# Fitting a nanobody to a mixed surface on a peptidase A2 domain

How do you grip a patch of protein that is partly greasy and partly polar? Nonpolar groups gain from being covered, but amides and charges give up water when buried and need new partners in return. A binder has to meet both demands within a small space.

The target here is a peptidase A2 domain-containing protein from Chloroflexota, possibly a single domain of it, and the binder is a nanobody. All structures and effects below come from a structure prediction model, and real binding may differ.

Target sequence: MTAIYTFNYDTSYNPSIPSVDLEIGPALGEMAMELKAVVDSGADASLVPIHYLQQLGARRSRKAWMRGTTGERVLVDLYAVAIRIGPYQQGLLDVVGTTIDDEVIIGRDVLNHLTVTLNGPASVVELLA

Starting nanobody: EVQLVESGGGLVQAGESLRLSCAASGSIDSNYYGGWYRQPPGKQREGVAAISPSGSIVYAESVKGRFAISKANAKNTVYLQMNSLRPEDTAVYYCKVLFLNIDYWGQGTQVTVSS

This is the structural model for those sequences.
Amino acid sequence: MTAIYTFNYDTSYNPSIPSVDLEIGPALGEMAMELKAVVDSGADASLVPIHYLQQLGARRSRKAWMRGTTGERVLVDLYAVAIRIGPYQQGLLDVVGTTIDDEVIIGRDVLNHLTVTLNGPASVVELLA
Amino acid sequence: EVQLVESGGGLVQAGESLRLSCAASGSIDSNYYGGWYRQPPGKQREGVAAISPSGSIVYAESVKGRFAISKANAKNTVYLQMNSLRPEDTAVYYCKVLFLNIDYWGQGTQVTVSS
Repeated sequence: MTAIYTFNYDTSYNPSIPSVDLEIGPALGEMAMELKAVVDSGADASLVPIHYLQQLGARRSRKAWMRGTTGERVLVDLYAVAIRIGPYQQGLLDVVGTTIDDEVIIGRDVLNHLTVTLNGPASVVELLA
Repeated sequence: EVQLVESGGGLVQAGESLRLSCAASGSIDSNYYGGWYRQPPGKQREGVAAISPSGSIVYAESVKGRFAISKANAKNTVYLQMNSLRPEDTAVYYCKVLFLNIDYWGQGTQVTVSS
């Protein structure tokens, strides 16, 4: 019952960065788009640019305070989405809507449910399902 | 394998309440997403409410403030409390459970709200 799913690193970064293909849709709806998402075990929460969330029609669920990398507190909006990465699904995930860049981040709110290998020599992310 | 048994549907008058139950049995623990979906007559199935393993909740706008989803983890049961029912809430209501990356669906229970 164990299968390995692989995803290529994103070579638009230098050095290239571990990434996965992320299917995403509004919570209570169907998956509606596929995005490339950076694997970031240093992130507490997953981050999605708001323009994608608006395109999906994802509901803003609530506001929350989030700590930036320098310790500052920032008030952010959370959006209720459903996601799939390979065989793995979450039917209700609150993601942080971001406004400044186009980067999609998968943080520990997702990664702590996965067995993930960063295979640098092969430039792939491997998931066990 | 997980089996879902829905109950609590029926015929009620507008303004009344119903509570739907969805009992999950088989190879399951409390780390599941539970949800309620409905299919009105002649329409496509739509999402109503969902609850995550950690207790996060989402509602469709049309039911916010009137419906409440909950789960009893000791019984692996998902509930939908439906208050202030309206004729437009008439539908077959389906329970969904997402566990270990597999979606399980109930057979559906009819809710009919007469004016």

Residues are numbered sequentially along each chain, without an antibody numbering scheme. On the target, the site includes strand residues Ala80, Tyr88, Gln89, Gln90, Leu92 and Asp94, and loop residues Ala27, Leu28, Arg59, Pro87 and Gly91.

At the start, the nanobody's CDR1 and CDR2 loops gather around target Leu92, while CDR3 lies along target Pro87 to Gln90. Binder Tyr59 makes a backbone hydrogen bond to target Arg59, which also forms a salt bridge with Glu61 in the binder's framework. Every substitution is made in the nanobody, on the best design so far.

## Y33I

What happens when Tyr33 in CDR1 becomes isoleucine? Predicted affinity falls, and the starting design stays.

The tyrosine rests against target Gly91 and Leu92. Isoleucine keeps those contacts and adds target Gln90, so touching more residues is not enough. One possible reason is that a purely hydrocarbon side chain offers nothing to the polar backbone it covers.

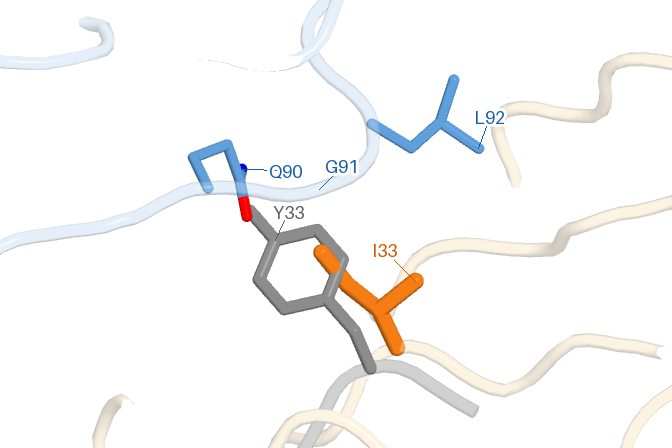
Y33I beside target Gln90, Gly91 and Leu92, with the old side chain gray, the new one orange and target residues blue, as in all the close-ups. Only one of the repeated predictions is pictured each time, with dashes for its possible hydrogen bonds; the discussion ignores those that don't recur across predictions.

## S56V

How does valine fare in place of Ser56 in CDR2? The variant scores far below the starting design and is dropped.

The serine sits against target Leu92, which might seem to invite a hydrophobic neighbor. With valine, however, the model cannot place the nanobody reliably, so there are no new contacts to interpret. The branched side chain may fit the loop poorly, or the hydroxyl may be missed.

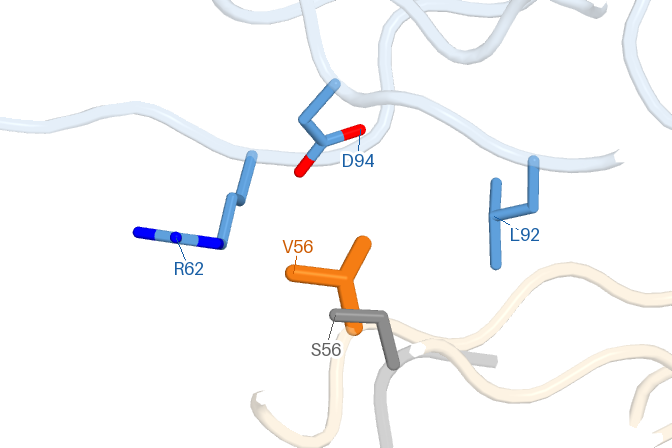
S56V, shown with target Arg62, Leu92 and Asp94.

## S52R

What does arginine do at position 52 of CDR2? It is predicted to weaken binding greatly, and the serine remains.

Ser52 also lies against target Leu92. Arginine is much longer and carries a positive charge, and with it the binding orientation becomes uncertain. A plausible inference is that this spot cannot accommodate so large a charged group.

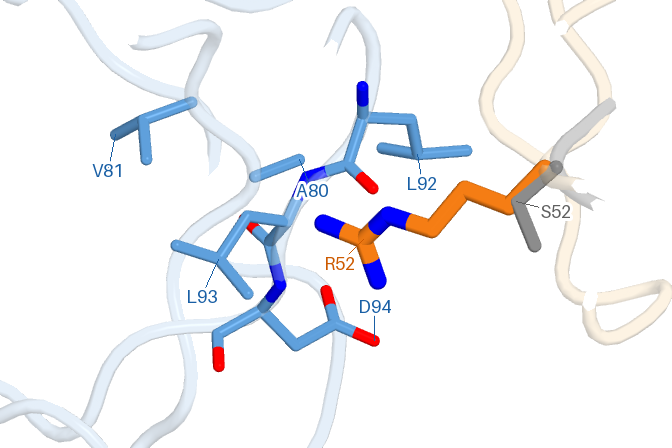
S52R laid onto the earlier design's pose, with target Ala80, Val81, Leu92, Leu93 and Asp94.

## I57S

And if Ile57 in CDR2 becomes serine? The modelled interface deteriorates sharply, so the substitution is discarded.

The isoleucine only grazes target Leu92, and the serine has no consistent contact with the target. So faint a contact hardly explains so large a loss. Isoleucine may instead support the shape of CDR2, whose neighboring residues meet the target directly.

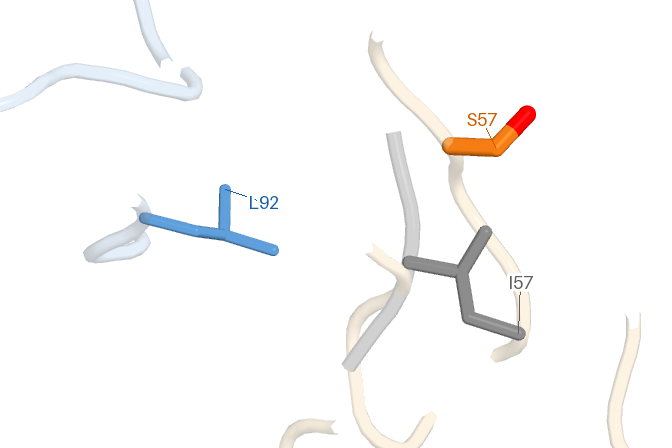
I57S, shown with target Leu92.

## V58T

How does the design respond to threonine in place of Val58? Predicted affinity falls steeply, and valine is retained.

This CDR2 valine nestles among target Ala27, Leu28, Ala80 and Leu92, all nonpolar. Threonine has nearly the same shape, with a hydroxyl replacing a methyl group, yet the model no longer settles on a dependable complex. The likely cost is burying a polar group among side chains that cannot hydrogen-bond to it.

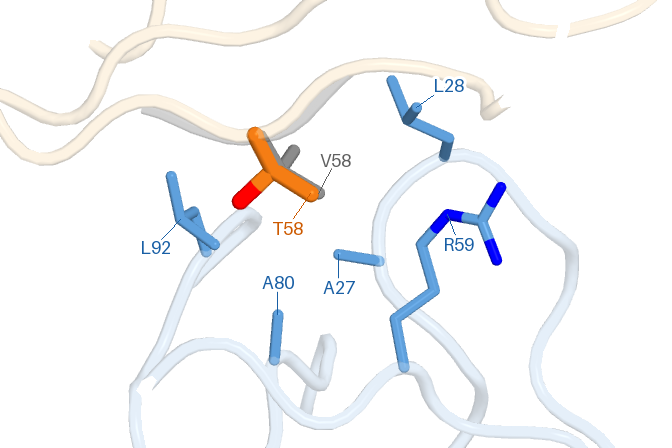
V58T laid onto the earlier design's pose, with target Ala27, Leu28, Arg59, Ala80 and Leu92.

## N101D

What comes of exchanging Asn101 in CDR3 for aspartate? The change is computed to be strongly unfavorable and is not kept.

Asn101 leans on target Pro87 and Tyr88, and hydrogen-bonds with target Gln89 through the backbone of each partner. Aspartate shows the same contacts, so they do not explain the result. Chemically, it replaces a neutral amide that can both donate and accept hydrogen bonds with a charged acceptor, which may be costly to hold here.

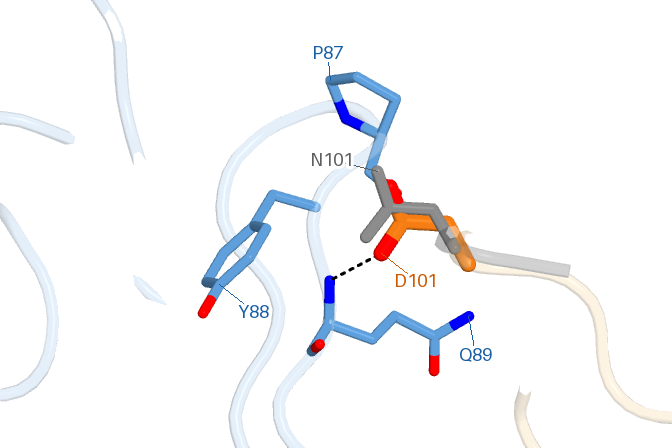
N101D, shown with target Pro87, Tyr88 and Gln89.

## D103N

What about the reverse exchange, asparagine for Asp103 in CDR3? Predicted affinity rises, and this variant becomes the best design so far.

The aspartate merely brushes target Gln89, whereas the asparagine hydrogen-bonds to it. Amides make natural partners because each has both a donor and an acceptor. The new bond probably helps, and losing the charge may contribute too.

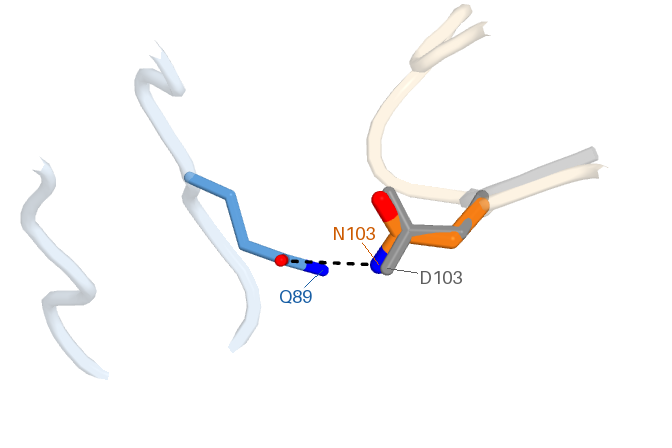
D103N, shown with target Gln89.

## N101K

With Asn103 in place, how does lysine do at position 101? It scores far below the best design so far, so Asn101 stays.

The asparagine's contacts with target Pro87, Tyr88 and Gln89 give way to a complex too uncertain to read. Both a negative and a positive replacement have now fared badly, which suggests that this position suits a compact, neutral amide.

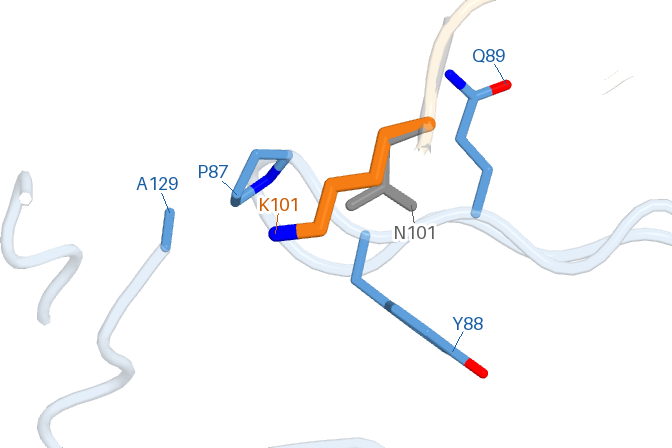
N101K laid onto the earlier design's pose, with target Pro87, Tyr88, Gln89 and Ala129.

## Y33E

What happens if Tyr33 becomes glutamate? The modelled interface improves, and Y33E is carried forward alongside D103N.

Where tyrosine simply rested against target Gly91 and Leu92, glutamate hydrogen-bonds to the backbone of both while staying close against Gly91. Binder Val58 also regains a contact with target Ala27, present at the start but missing in the preceding design.

A carboxylate is a good acceptor for backbone NH groups, and glycine has no side chain to obstruct the approach. This suggests that position 33 gains more from bonding to the backbone than from covering it, consistent with the isoleucine result.

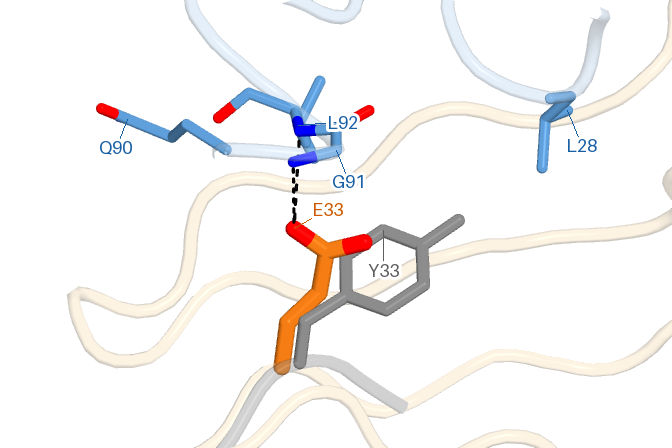
Y33E, shown with target Leu28, Gln90, Gly91 and Leu92.

## F99H

What is the effect of histidine in place of Phe99 in CDR3? Predicted affinity is essentially unchanged, and the design keeps phenylalanine.

Neither ring makes lasting contact with the target. That probably explains why a smaller, more polar ring matters so little, even within a loop that does engage the site.

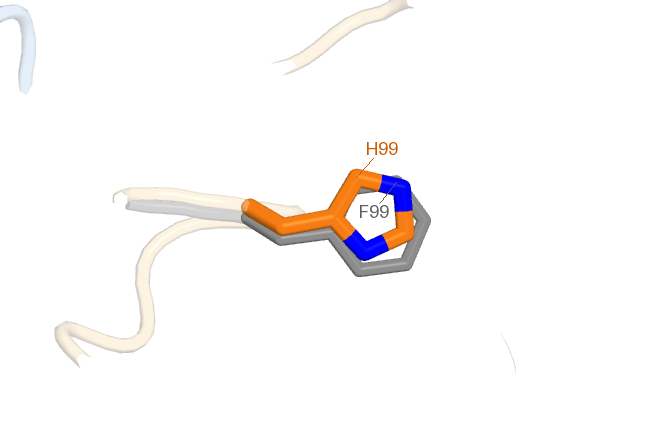
F99H, with no target residue close enough to be drawn.

## E33W

How does tryptophan compare with the new Glu33? It is predicted to weaken binding, so glutamate remains.

Tryptophan spreads over target Gln90, Gly91 and Leu92 and still makes a hydrogen bond to the Leu92 backbone. The bond to the Gly91 backbone disappears, as does binder Val58's contact with target Ala27. The indole NH can only donate, so it cannot copy a carboxylate, and the bulky ring may shift the fit. As with isoleucine, reaching Gln90 brings no net benefit.

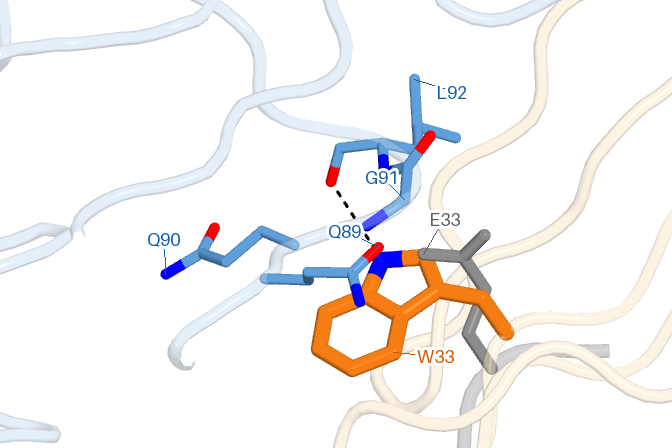
E33W, shown with target Gln89, Gln90, Gly91 and Leu92.

## S52N

What does asparagine do in place of Ser52? The substitution is computed to be favorable and joins Y33E and D103N in the best design so far.

By this stage the serine has only a marginal contact with target Leu92. Asparagine sits firmly against that residue and hydrogen-bonds to its backbone, while binder Glu33 gains a close contact with the same leucine. Asparagine appears long enough to reach the backbone, without the bulk and charge that arginine brought.

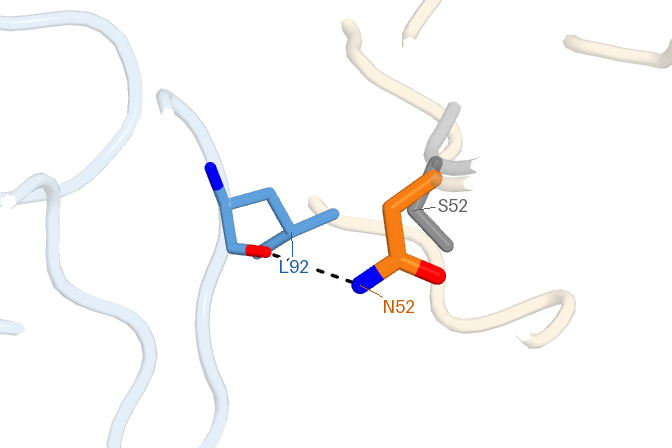
S52N, shown with target Leu92.

## I57P

How does the design take to proline at position 57? Predicted affinity drops a long way, and Ile57 is kept.

Proline skims target Leu92 much as isoleucine does, and the losses appear elsewhere. Binder Glu33 loses its snug contact with Leu92, and Asn52 loses its hydrogen bond to that residue's backbone. A hydrogen bond that binder Ser56 now makes to target Asp94 also breaks.

Proline restricts the backbone and lacks an NH, so it could distort CDR2. Together with the serine result, this points to Ile57 holding its neighbors in position.

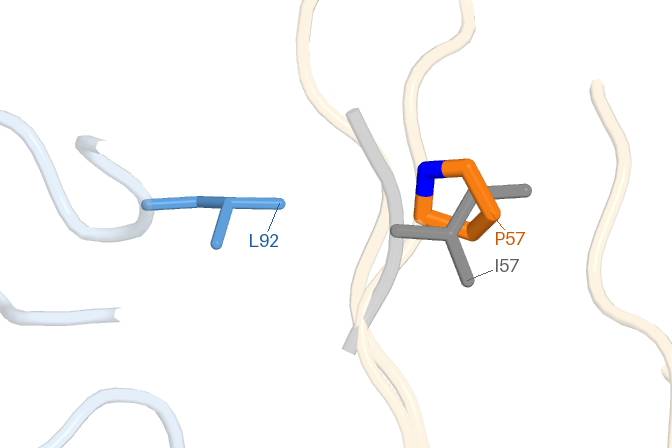
I57P, shown with target Leu92.

## A50T

What follows when Ala50 in CDR2 becomes threonine? The modelled interface deteriorates markedly, and alanine stays.

Alanine is just within reach of target Leu28 and Leu92, and threonine presses against both. Meanwhile, binder Glu33 loses its close fit against Leu92, and binder Tyr59 loses its backbone hydrogen bond to target Arg59. The larger side chain may wedge the partners apart, and its hydroxyl is a poor match for leucines.

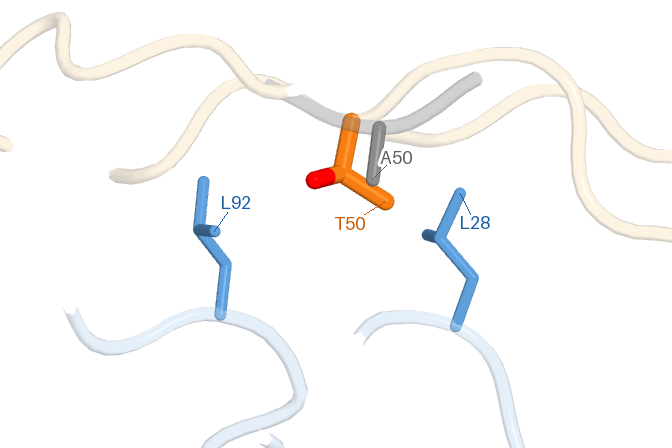
A50T, shown with target Leu28 and Leu92.

## N103R

How does arginine compare with asparagine at position 103? The variant scores below the best design so far and is set aside.

Arginine also hydrogen-bonds to target Gln89, so that bond alone cannot be the whole advantage of asparagine. Binder Asn101 loses contact with target Pro87, and binder Glu33 no longer fits closely against target Leu92. The long, charged side chain may keep its own bond at the expense of the surrounding fit.

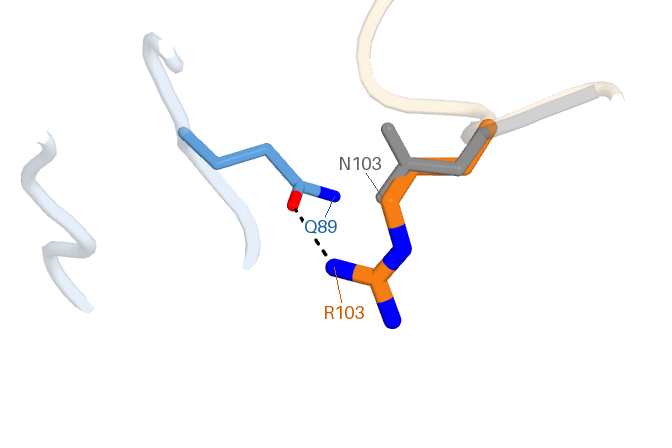
N103R, shown with target Gln89.

## The resulting design

The best design overall is Y33E+S52N+D103N. It scores far above the starting nanobody, and its interface is predicted with confidence.

Final nanobody: EVQLVESGGGLVQAGESLRLSCAASGSIDSNYEGGWYRQPPGKQREGVAAINPSGSIVYAESVKGRFAISKANAKNTVYLQMNSLRPEDTAVYYCKVLFLNINYWGQGTQVTVSS

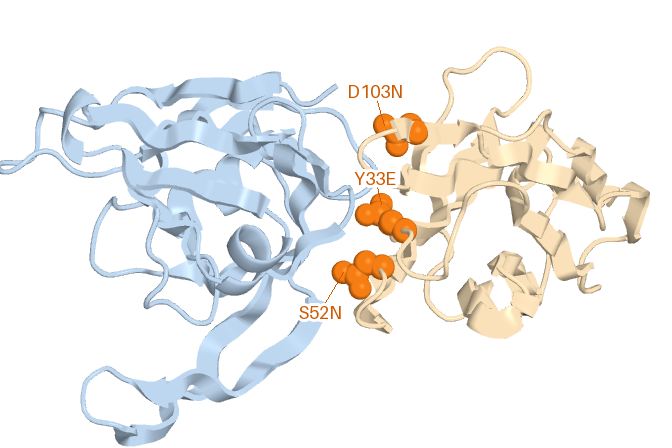
The whole final complex, with the target pale blue, the binder pale orange and the side chains that differ from the start as orange spheres.

## What this target wants from a binder

The predictions favor well-sized polar groups around a nonpolar center. That center is binder Val58, set among target Ala27, Leu28, Ala80 and Leu92. Nearby, glutamate at binder position 33 bonds to the backbone of target Gly91 and Leu92, and asparagine at 52 to that of Leu92. Binder Ser56 supplies a small hydroxyl for target Asp94, while binder Tyr59 meets target Arg59 through a backbone hydrogen bond.

In CDR3, the predictions favor neutral amides at 101 and 103, both engaging target Gln89. Binder Leu98 lies against target Gln89 and Gln90, though it was never varied. Position 99 tolerates either ring tried.

The models argue against a hydroxyl at 58 or 50, valine at 56, isoleucine or tryptophan at 33, arginine at 52, and either charge at 101 or 103. They also favor keeping Ala50 small and Ile57 intact, although both hardly meet the target. Extra contact at one position is a poor trade when the hydrogen bonds around it are lost.